Editing a nanobody against bacterial thioredoxin

The target is a bacterial thioredoxin: MKVINKAEFEQITKQGVVLVDFFATWCGPCKMLAPVLEELAEDMNGKMEIVKVDVDQEGDLAMKFGIMSVPTMIVFKDGEAVKQISGYQAKGQLLNILNPLL

The starting nanobody, numbered sequentially along its chain, is: QVQLQESGGGLVQPGGSLRLSCAASGFSPSVRKMSWVRQAPGEGREWVSSILIDDDRTFYAKSVKGRFTIARDNVKNTLYLLMDSLKSDDTAVYYCAKLAREPALYEYSWGQGTQVTVSS

Modelled complex:
Amino acid sequence: MKVINKAEFEQITKQGVVLVDFFATWCGPCKMLAPVLEELAEDMNGKMEIVKVDVDQEGDLAMKFGIMSVPTMIVFKDGEAVKQISGYQAKGQLLNILNPLL
Amino acid sequence: QVQLQESGGGLVQPGGSLRLSCAASGFSPSVRKMSWVRQAPGEGREWVSSILIDDDRTFYAKSVKGRFTIARDNVKNTLYLLMDSLKSDDTAVYYCAKLAREPALYEYSWGQGTQVTVSS
């Protein structure tokens, strides 16, 4: 799972469906979500992008999107934020959210 | 109950300095990060600086890097923001924030804010 900076974020979210996981390295629930997102990324290969943003390294980006908690996932579709999910989510819950957007 | 109280704001001329303080009463070991955030009139909140509790790593917004210094005093449970070379663009209400563990996530809570005004 690729951890991206602000410049990369701006490029990757321009087109398609992109899930961005806003996380912190010291965050227990974020660590629990990581393997879920790895499985999801494997299943969704070629259908969407899944990337991570470290909120400590990219504080400006996190504040721009109003990230008030970690983990927080934002789904972008063709450059537009269309869904925000806070906290741990199981793979099935994420699939239910993502499938209609693909 | 953790309460955050900011102080040290005021009116200052461009190029001046201020030190903001944030006293944390009832500080909890579940706090993992402290931050300064500011909000100018009619604008959204802007992240300024953060410090990680475990290892004191610091992070700064590009607009303040080299001019502002975040620090904390564990004995007094106080967070500081030393602001040097102040500009009119720094005029805002400055908030102290903490990020502490909740059941399924870490979530921010905020203080009351302190006004900083930079004008000639």

All structures and outcomes here are computed rather than measured, so each ranking is a prediction of binding.

The first variant combines R32P in CDR1 with A104G in CDR3, and it ranks higher than the starting sequence. Proline lies against target W26, as arginine did. Binder A104 only grazes target P29, P71, G87 and Y88, whereas glycine forms a backbone hydrogen bond with Y88, although binder L105 loses contact with target S86 and G87. Glycine may let the loop turn into a hydrogen-bonding position, and proline may stiffen CDR1, but their effects cannot be separated. Both edits enter the parent sequence, the best design so far, from which each new variant is made.

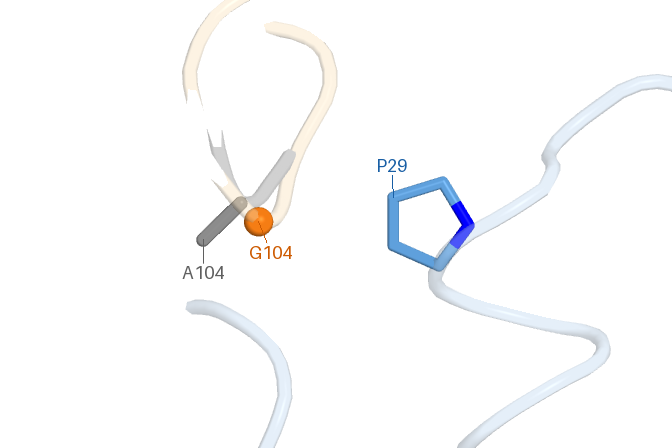
Binder edit A104G is shown near target P29, with the old side chain in gray, the new in orange and target residues in blue. Throughout, dashed lines are the polar contacts of just the one model drawn; a bond that most other predictions lack is treated as absent in the text.

With I53L in CDR2 and G104I in CDR3, the next variant ranks lower than the parent sequence. Neither residue at binder position 53 makes a lasting contact with the target. Isoleucine at 104 keeps the hydrogen bond to target Y88 and adds packing against G87, while binder L105 returns to target S86 and G87. The added contacts do not explain the decline. A branched side chain may strain a turn that suits glycine, though I53L could also contribute.

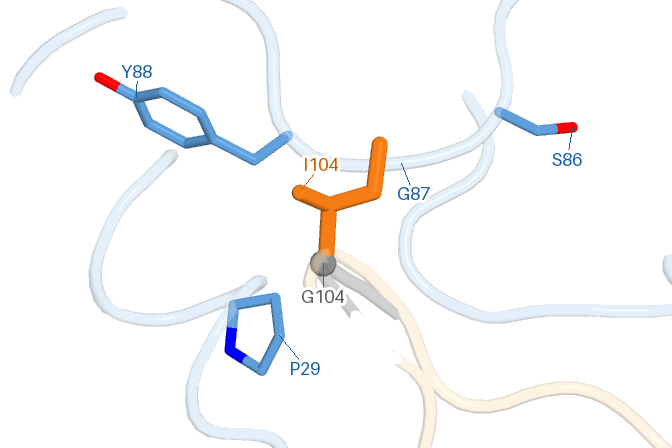
Binder edit G104I appears with target P29, S86, G87 and Y88.

The CDR3 edits R101G and Y108G together rank far lower. In the parent sequence, R101 rests against target P29, and Y108 both packs against target M68 and forms a backbone hydrogen bond with it. The variant cannot be placed reliably on the target, so its contacts are unknown. Glycine can still make backbone hydrogen bonds, but removing two large side chains probably costs packing and loosens the loop.

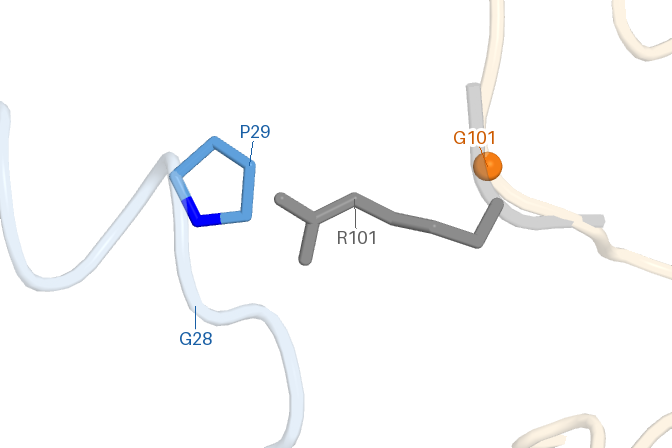
Binder edit R101G is overlaid on the parent's pose beside target G28 and P29.

A variant carrying L99H and Y106E, both in CDR3, ranks far below the parent sequence. Binder L99 ordinarily touches target W26, while binder Y106 covers target W26, C27 and P29 and pairs its backbone with that of V70. No dependable arrangement of the complex emerges after the edits. A polar ring and a carboxylate are plausibly poor partners for this largely nonpolar patch, though either edit might account for most of the loss.

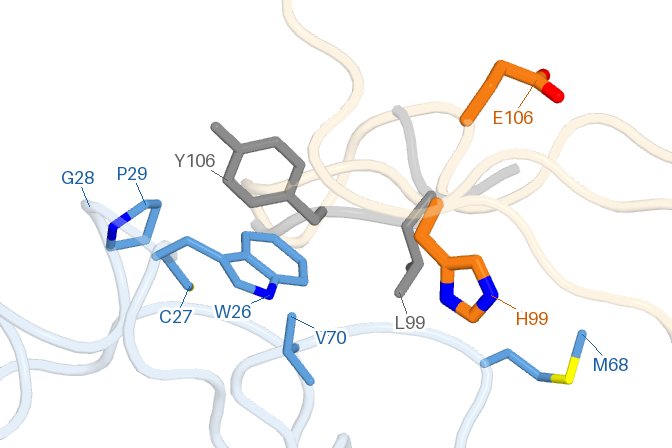
Binder edits Y106E and L99H are laid onto the parent's pose among target W26, C27, G28, P29, M68 and V70.

Pairing K33N in CDR1 with E107Y in CDR3 gives a much lower rank. The parent's K33 lies against target W26 and forms a salt bridge with D56, and its E107 contacts target S69. Asparagine is too short to copy lysine's reach and has no charge for the salt bridge, while tyrosine puts a bulky ring where glutamate was. Either change could explain why the variant has no well-defined position on the target.

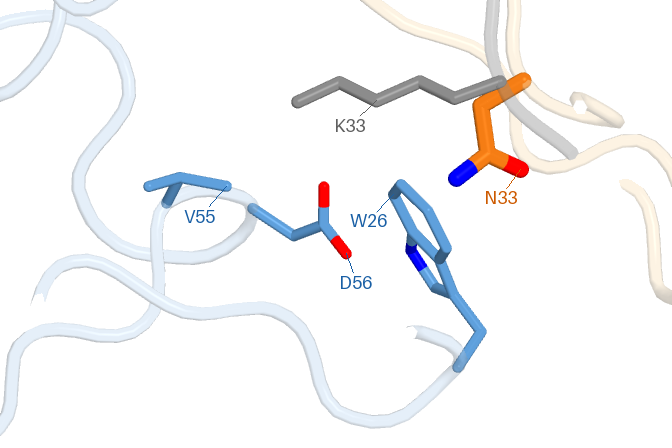
Binder edit K33N is superimposed on the parent's pose near target W26, V55 and D56.

Next come R101Y and Y106L in CDR3, and the variant ranks far lower. Both original residues touch target P29, with binder Y106 also reaching target W26 and C27. The new contacts are unknown because the predicted placement is uncertain. Leucine is nonpolar, so the result hints that position 106 needs the breadth of an aromatic ring, but R101Y clouds that inference.

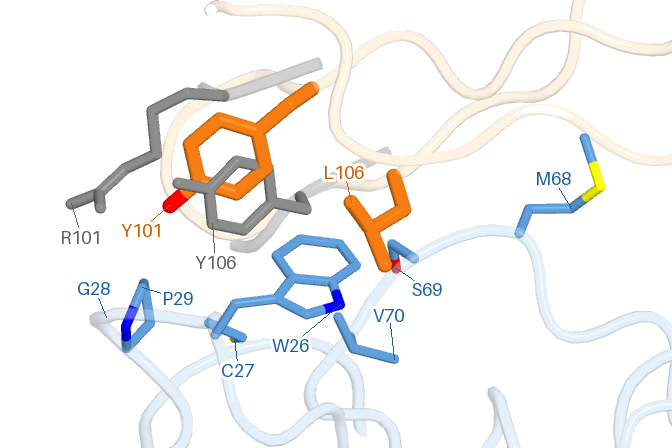
Binder edits Y106L and R101Y are shown with target W26 through P29 and M68 through V70.

The single CDR3 edit L99I ranks higher than the parent sequence. Both isomers pack against target W26, and binder L105 regains target S86 and G87. Isoleucine branches closer to the backbone, which may improve the fit against the tryptophan or steady the base of the loop. The L105 contacts are unlikely to be the whole explanation, since they also appear in the lower-ranking variant with I53L and G104I. L99I joins the parent sequence.

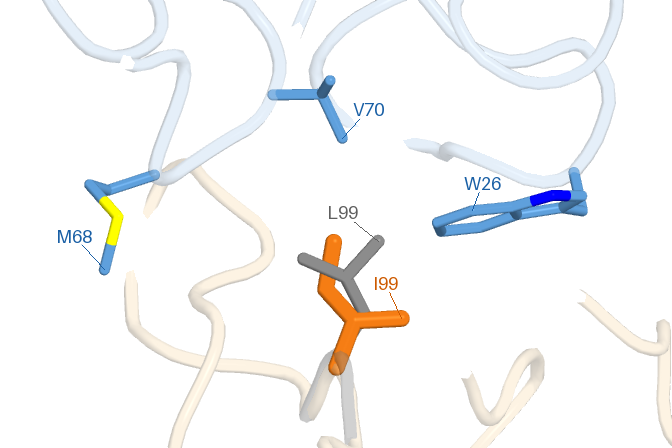
Binder edit L99I is seen beside target W26, M68 and V70.

Making R57K and T58E in CDR2 leaves the rank about the same. Neither original residue holds a contact with the target. The new lysine only brushes target Q57, and the glutamate finds no partner, consistent with positions outside the core of the interface. The parent sequence stays as it is.

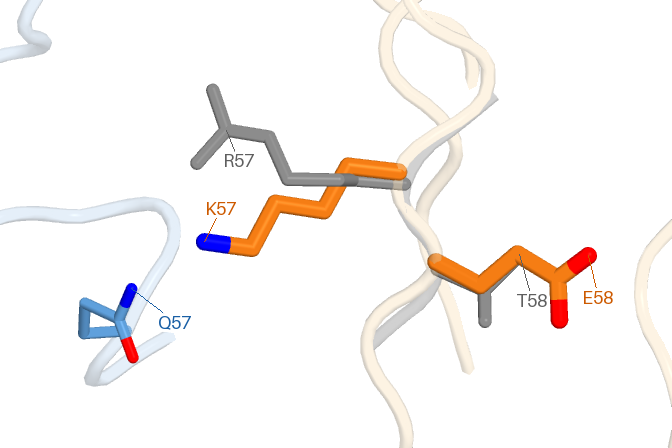
Binder edits R57K and T58E are drawn with target Q57.

P32E, alone in CDR1, lowers the rank. Glutamate still touches target W26, as proline does, but binder R101 loses its contact with target P29. A compact, rigid, nonpolar ring may suit the tryptophan better than a flexible charged side chain. That reading also fits the earlier replacement of arginine here, and proline is retained.

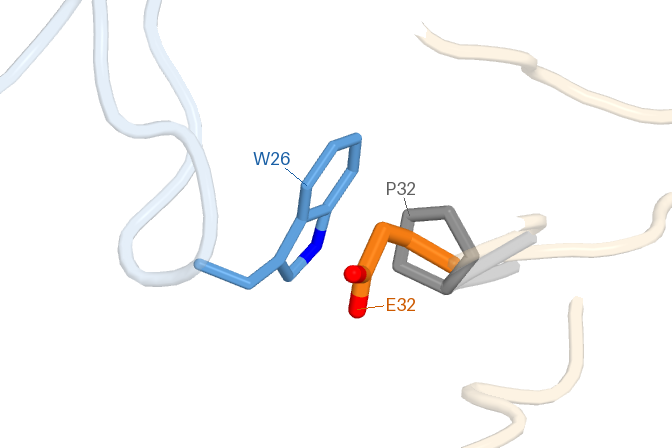
Binder edit P32E is shown next to target W26.

A variant with T58E in CDR2 and A100G in CDR3 ranks roughly level with the parent sequence. Neither position has a persistent contact with the target before or after editing, and the pair is not carried forward.

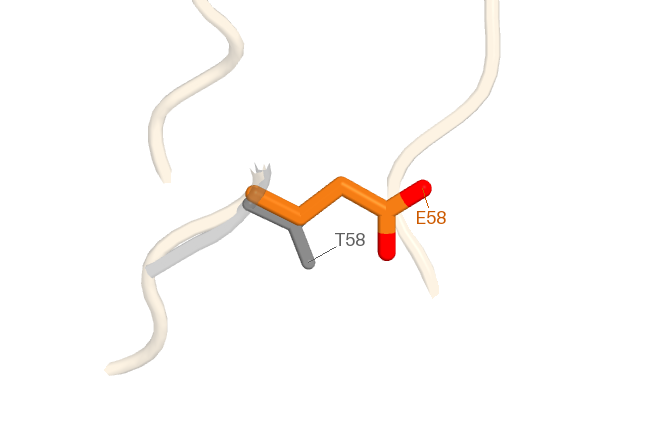
Binder edit T58E is shown with no target residue near enough to draw.

Combining V31I in CDR1 with G104I in CDR3 produces a lower rank. Binder position 31 stays out of regular contact, while I104 again keeps the backbone bond to target Y88 and adds packing against G87. Both variants containing G104I have now declined, which strengthens the case for glycine, although neither tests the edit alone.

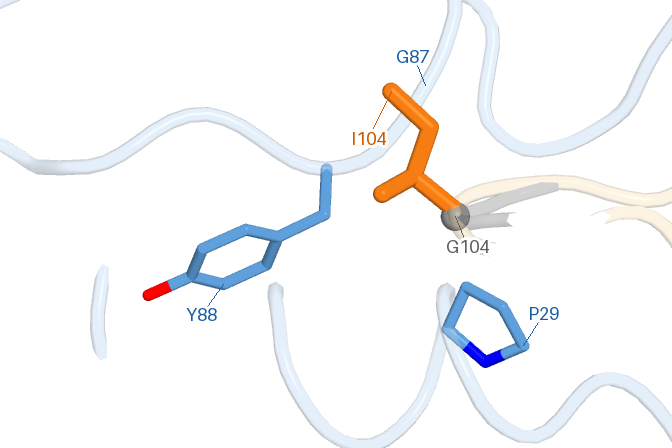
Binder edit G104I is pictured with target P29, G87 and Y88.

The CDR2 edit D55N makes little difference to the rank. It removes a negative charge while nearly preserving shape, and neither side chain engages the target consistently. That charge appears unimportant to predicted binding, and the parent sequence keeps D55.

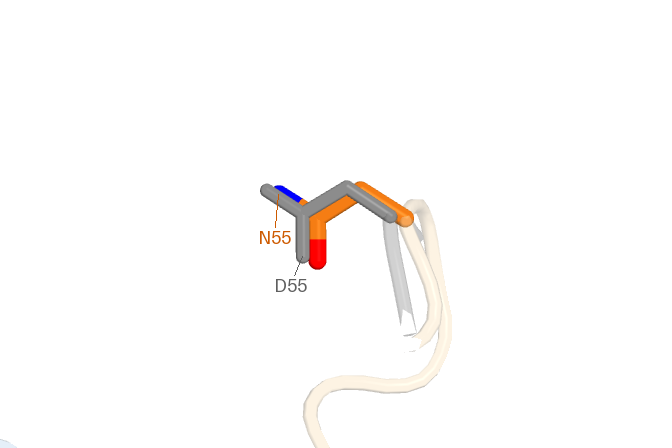
Binder edit D55N appears without target residues, as none lies close by.

When I53T and T58E are made together in CDR2, the variant ranks higher. Neither position makes a stable target contact in either form, but binder K33 now packs against target D56 in addition to forming its salt bridge. A smaller, more polar residue at 53 may adjust how CDR2 supports the neighboring CDR1. T58E has appeared in two neutral variants, which points tentatively toward I53T, but the pair may act jointly. Both edits pass into the parent sequence.

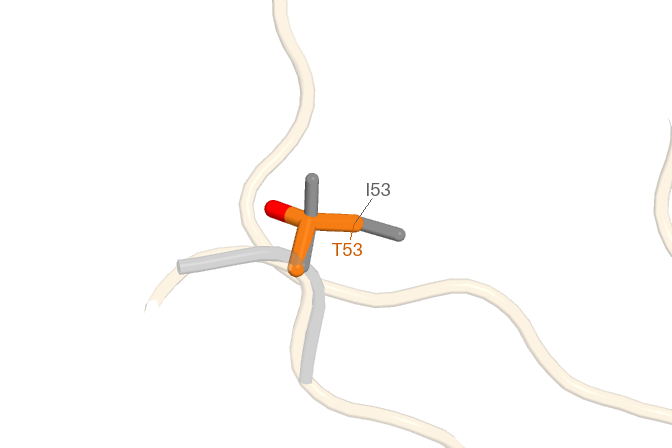
Binder edit I53T is shown with no target residue in drawing range.

A100G, now made alone in CDR3, ranks far lower. Neither alanine nor glycine has a sustained target contact, and binder L105 loses its contact with target S86, a small change for so large a fall. Alanine may help hold the loop's shape, but any such role must depend on context, because A100G with T58E was tolerated when position 53 was isoleucine. An edit that seems harmless in one background can be costly in another.

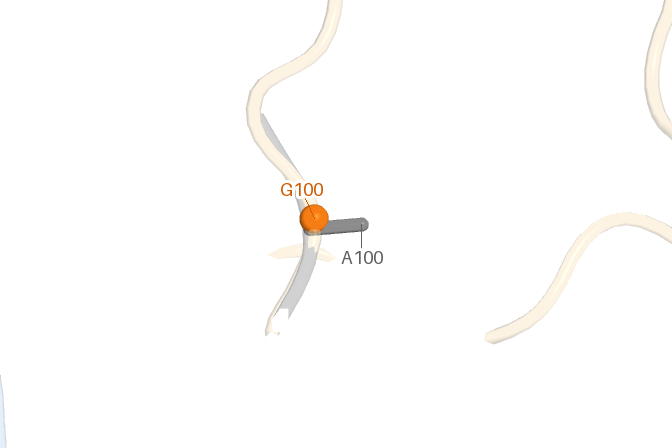
Binder edit A100G is displayed with no target residue close enough to include.

With R101P in CDR3, the rank is essentially unchanged. Arginine's contact with target P29 disappears and proline supplies no replacement, so that contact seems dispensable. This suggests that the earlier large losses involving position 101 owe more to the accompanying edits at Y108 and Y106, although glycine and tyrosine need not behave like proline. The parent sequence retains R101.

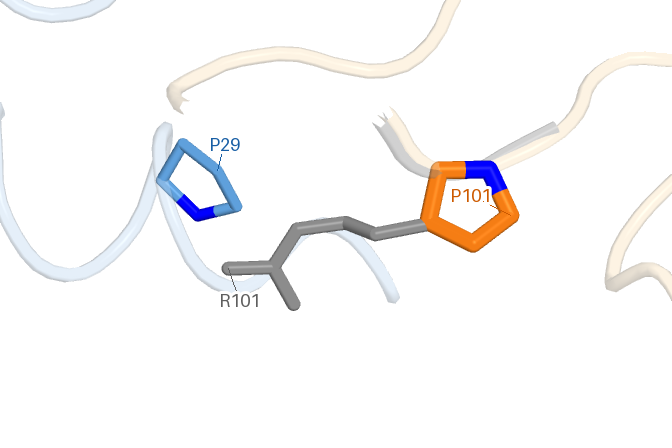
Binder edit R101P is drawn near target P29.

The CDR3 reversion I99L ranks far below the parent sequence. Leucine still meets target W26, but binder L105 comes away from target S86 and G87, mirroring the forward edit. Isolated comparisons in two backgrounds now favor isoleucine, suggesting that side-chain shape matters here even when size and nonpolar character are conserved.

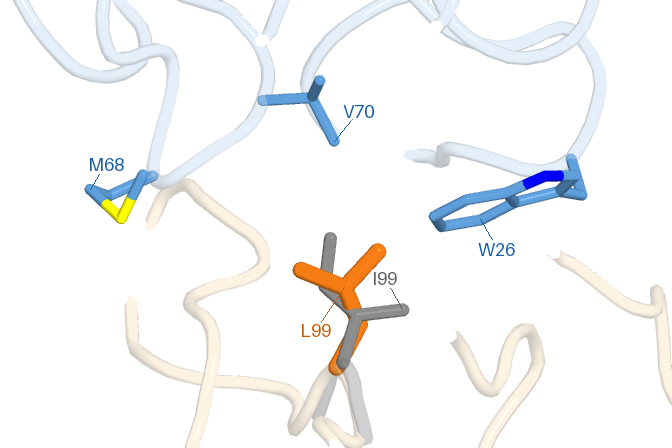
Binder edit I99L is shown among target W26, M68 and V70.

A variant with only Y106T in CDR3 ranks much lower. Tyrosine spans target W26, C27 and P29 and makes a backbone hydrogen bond with V70, whereas the threonine variant has no trustworthy placement. Threonine is probably too small to cover that surface. This edit isolates the importance of Y106 and agrees with the paired variants that put glutamate or leucine there.

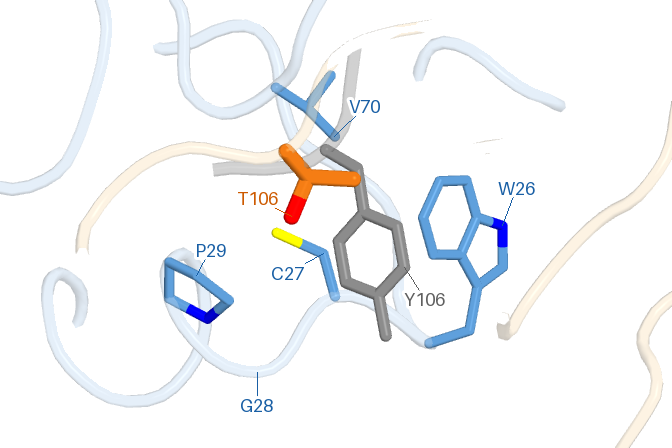
Binder edit Y106T is overlaid on the parent's pose with target W26, C27, G28, P29 and V70.

The best design overall carries R32P, I53T, T58E, L99I and A104G. It ranks far higher than the starting nanobody, and its interface is predicted with moderate confidence.

Its sequence is: QVQLQESGGGLVQPGGSLRLSCAASGFSPSVPKMSWVRQAPGEGREWVSSILTDDDREFYAKSVKGRFTIARDNVKNTLYLLMDSLKSDDTAVYYCAKIAREPGLYEYSWGQGTQVTVSS

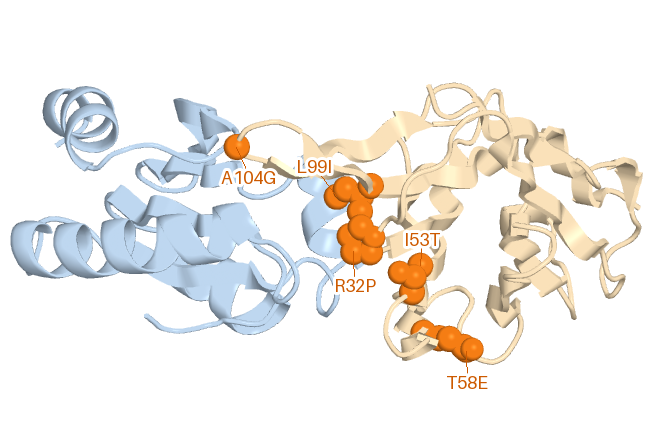
The whole final complex is shown with the target in pale blue, the binder in pale orange and the side chains that differ from the start as orange spheres.

Against this thioredoxin, the predictions favor a binder that surrounds target W26 with well-fitted nonpolar surfaces: proline at 32, isoleucine at 99 and tyrosine at 106, whose contacts extend to target C27 and P29. Lysine at binder position 33 appears well suited to lie along target W26 while pairing its charge with D56. CDR3 supplies backbone hydrogen bonds from G104, Y106 and Y108 to target Y88, V70 and M68, respectively. Support for K33, G104 and Y108 comes only from paired edits.

Around this core, binder Y108 and W110 pack against target M68, binder L105 and E107 meet target S69, and framework residues V37, R45 and W47 gather around target M63. L105 and the framework positions remain untested by editing. Away from direct contact, the predictions favor binder T53 and E58 together, with alanine kept at 100, and they tolerate the changes D55N, R57K and R101P in the backgrounds tried.

The predictions argue against a smaller, nonaromatic residue at binder position 106, leucine at 99 and glutamate at 32, and more tentatively against bulk at 104 or losing the side chains of K33 and Y108. They favor close fit around target W26 and a CDR3 that keeps its backbone pairing over simply adding contacts.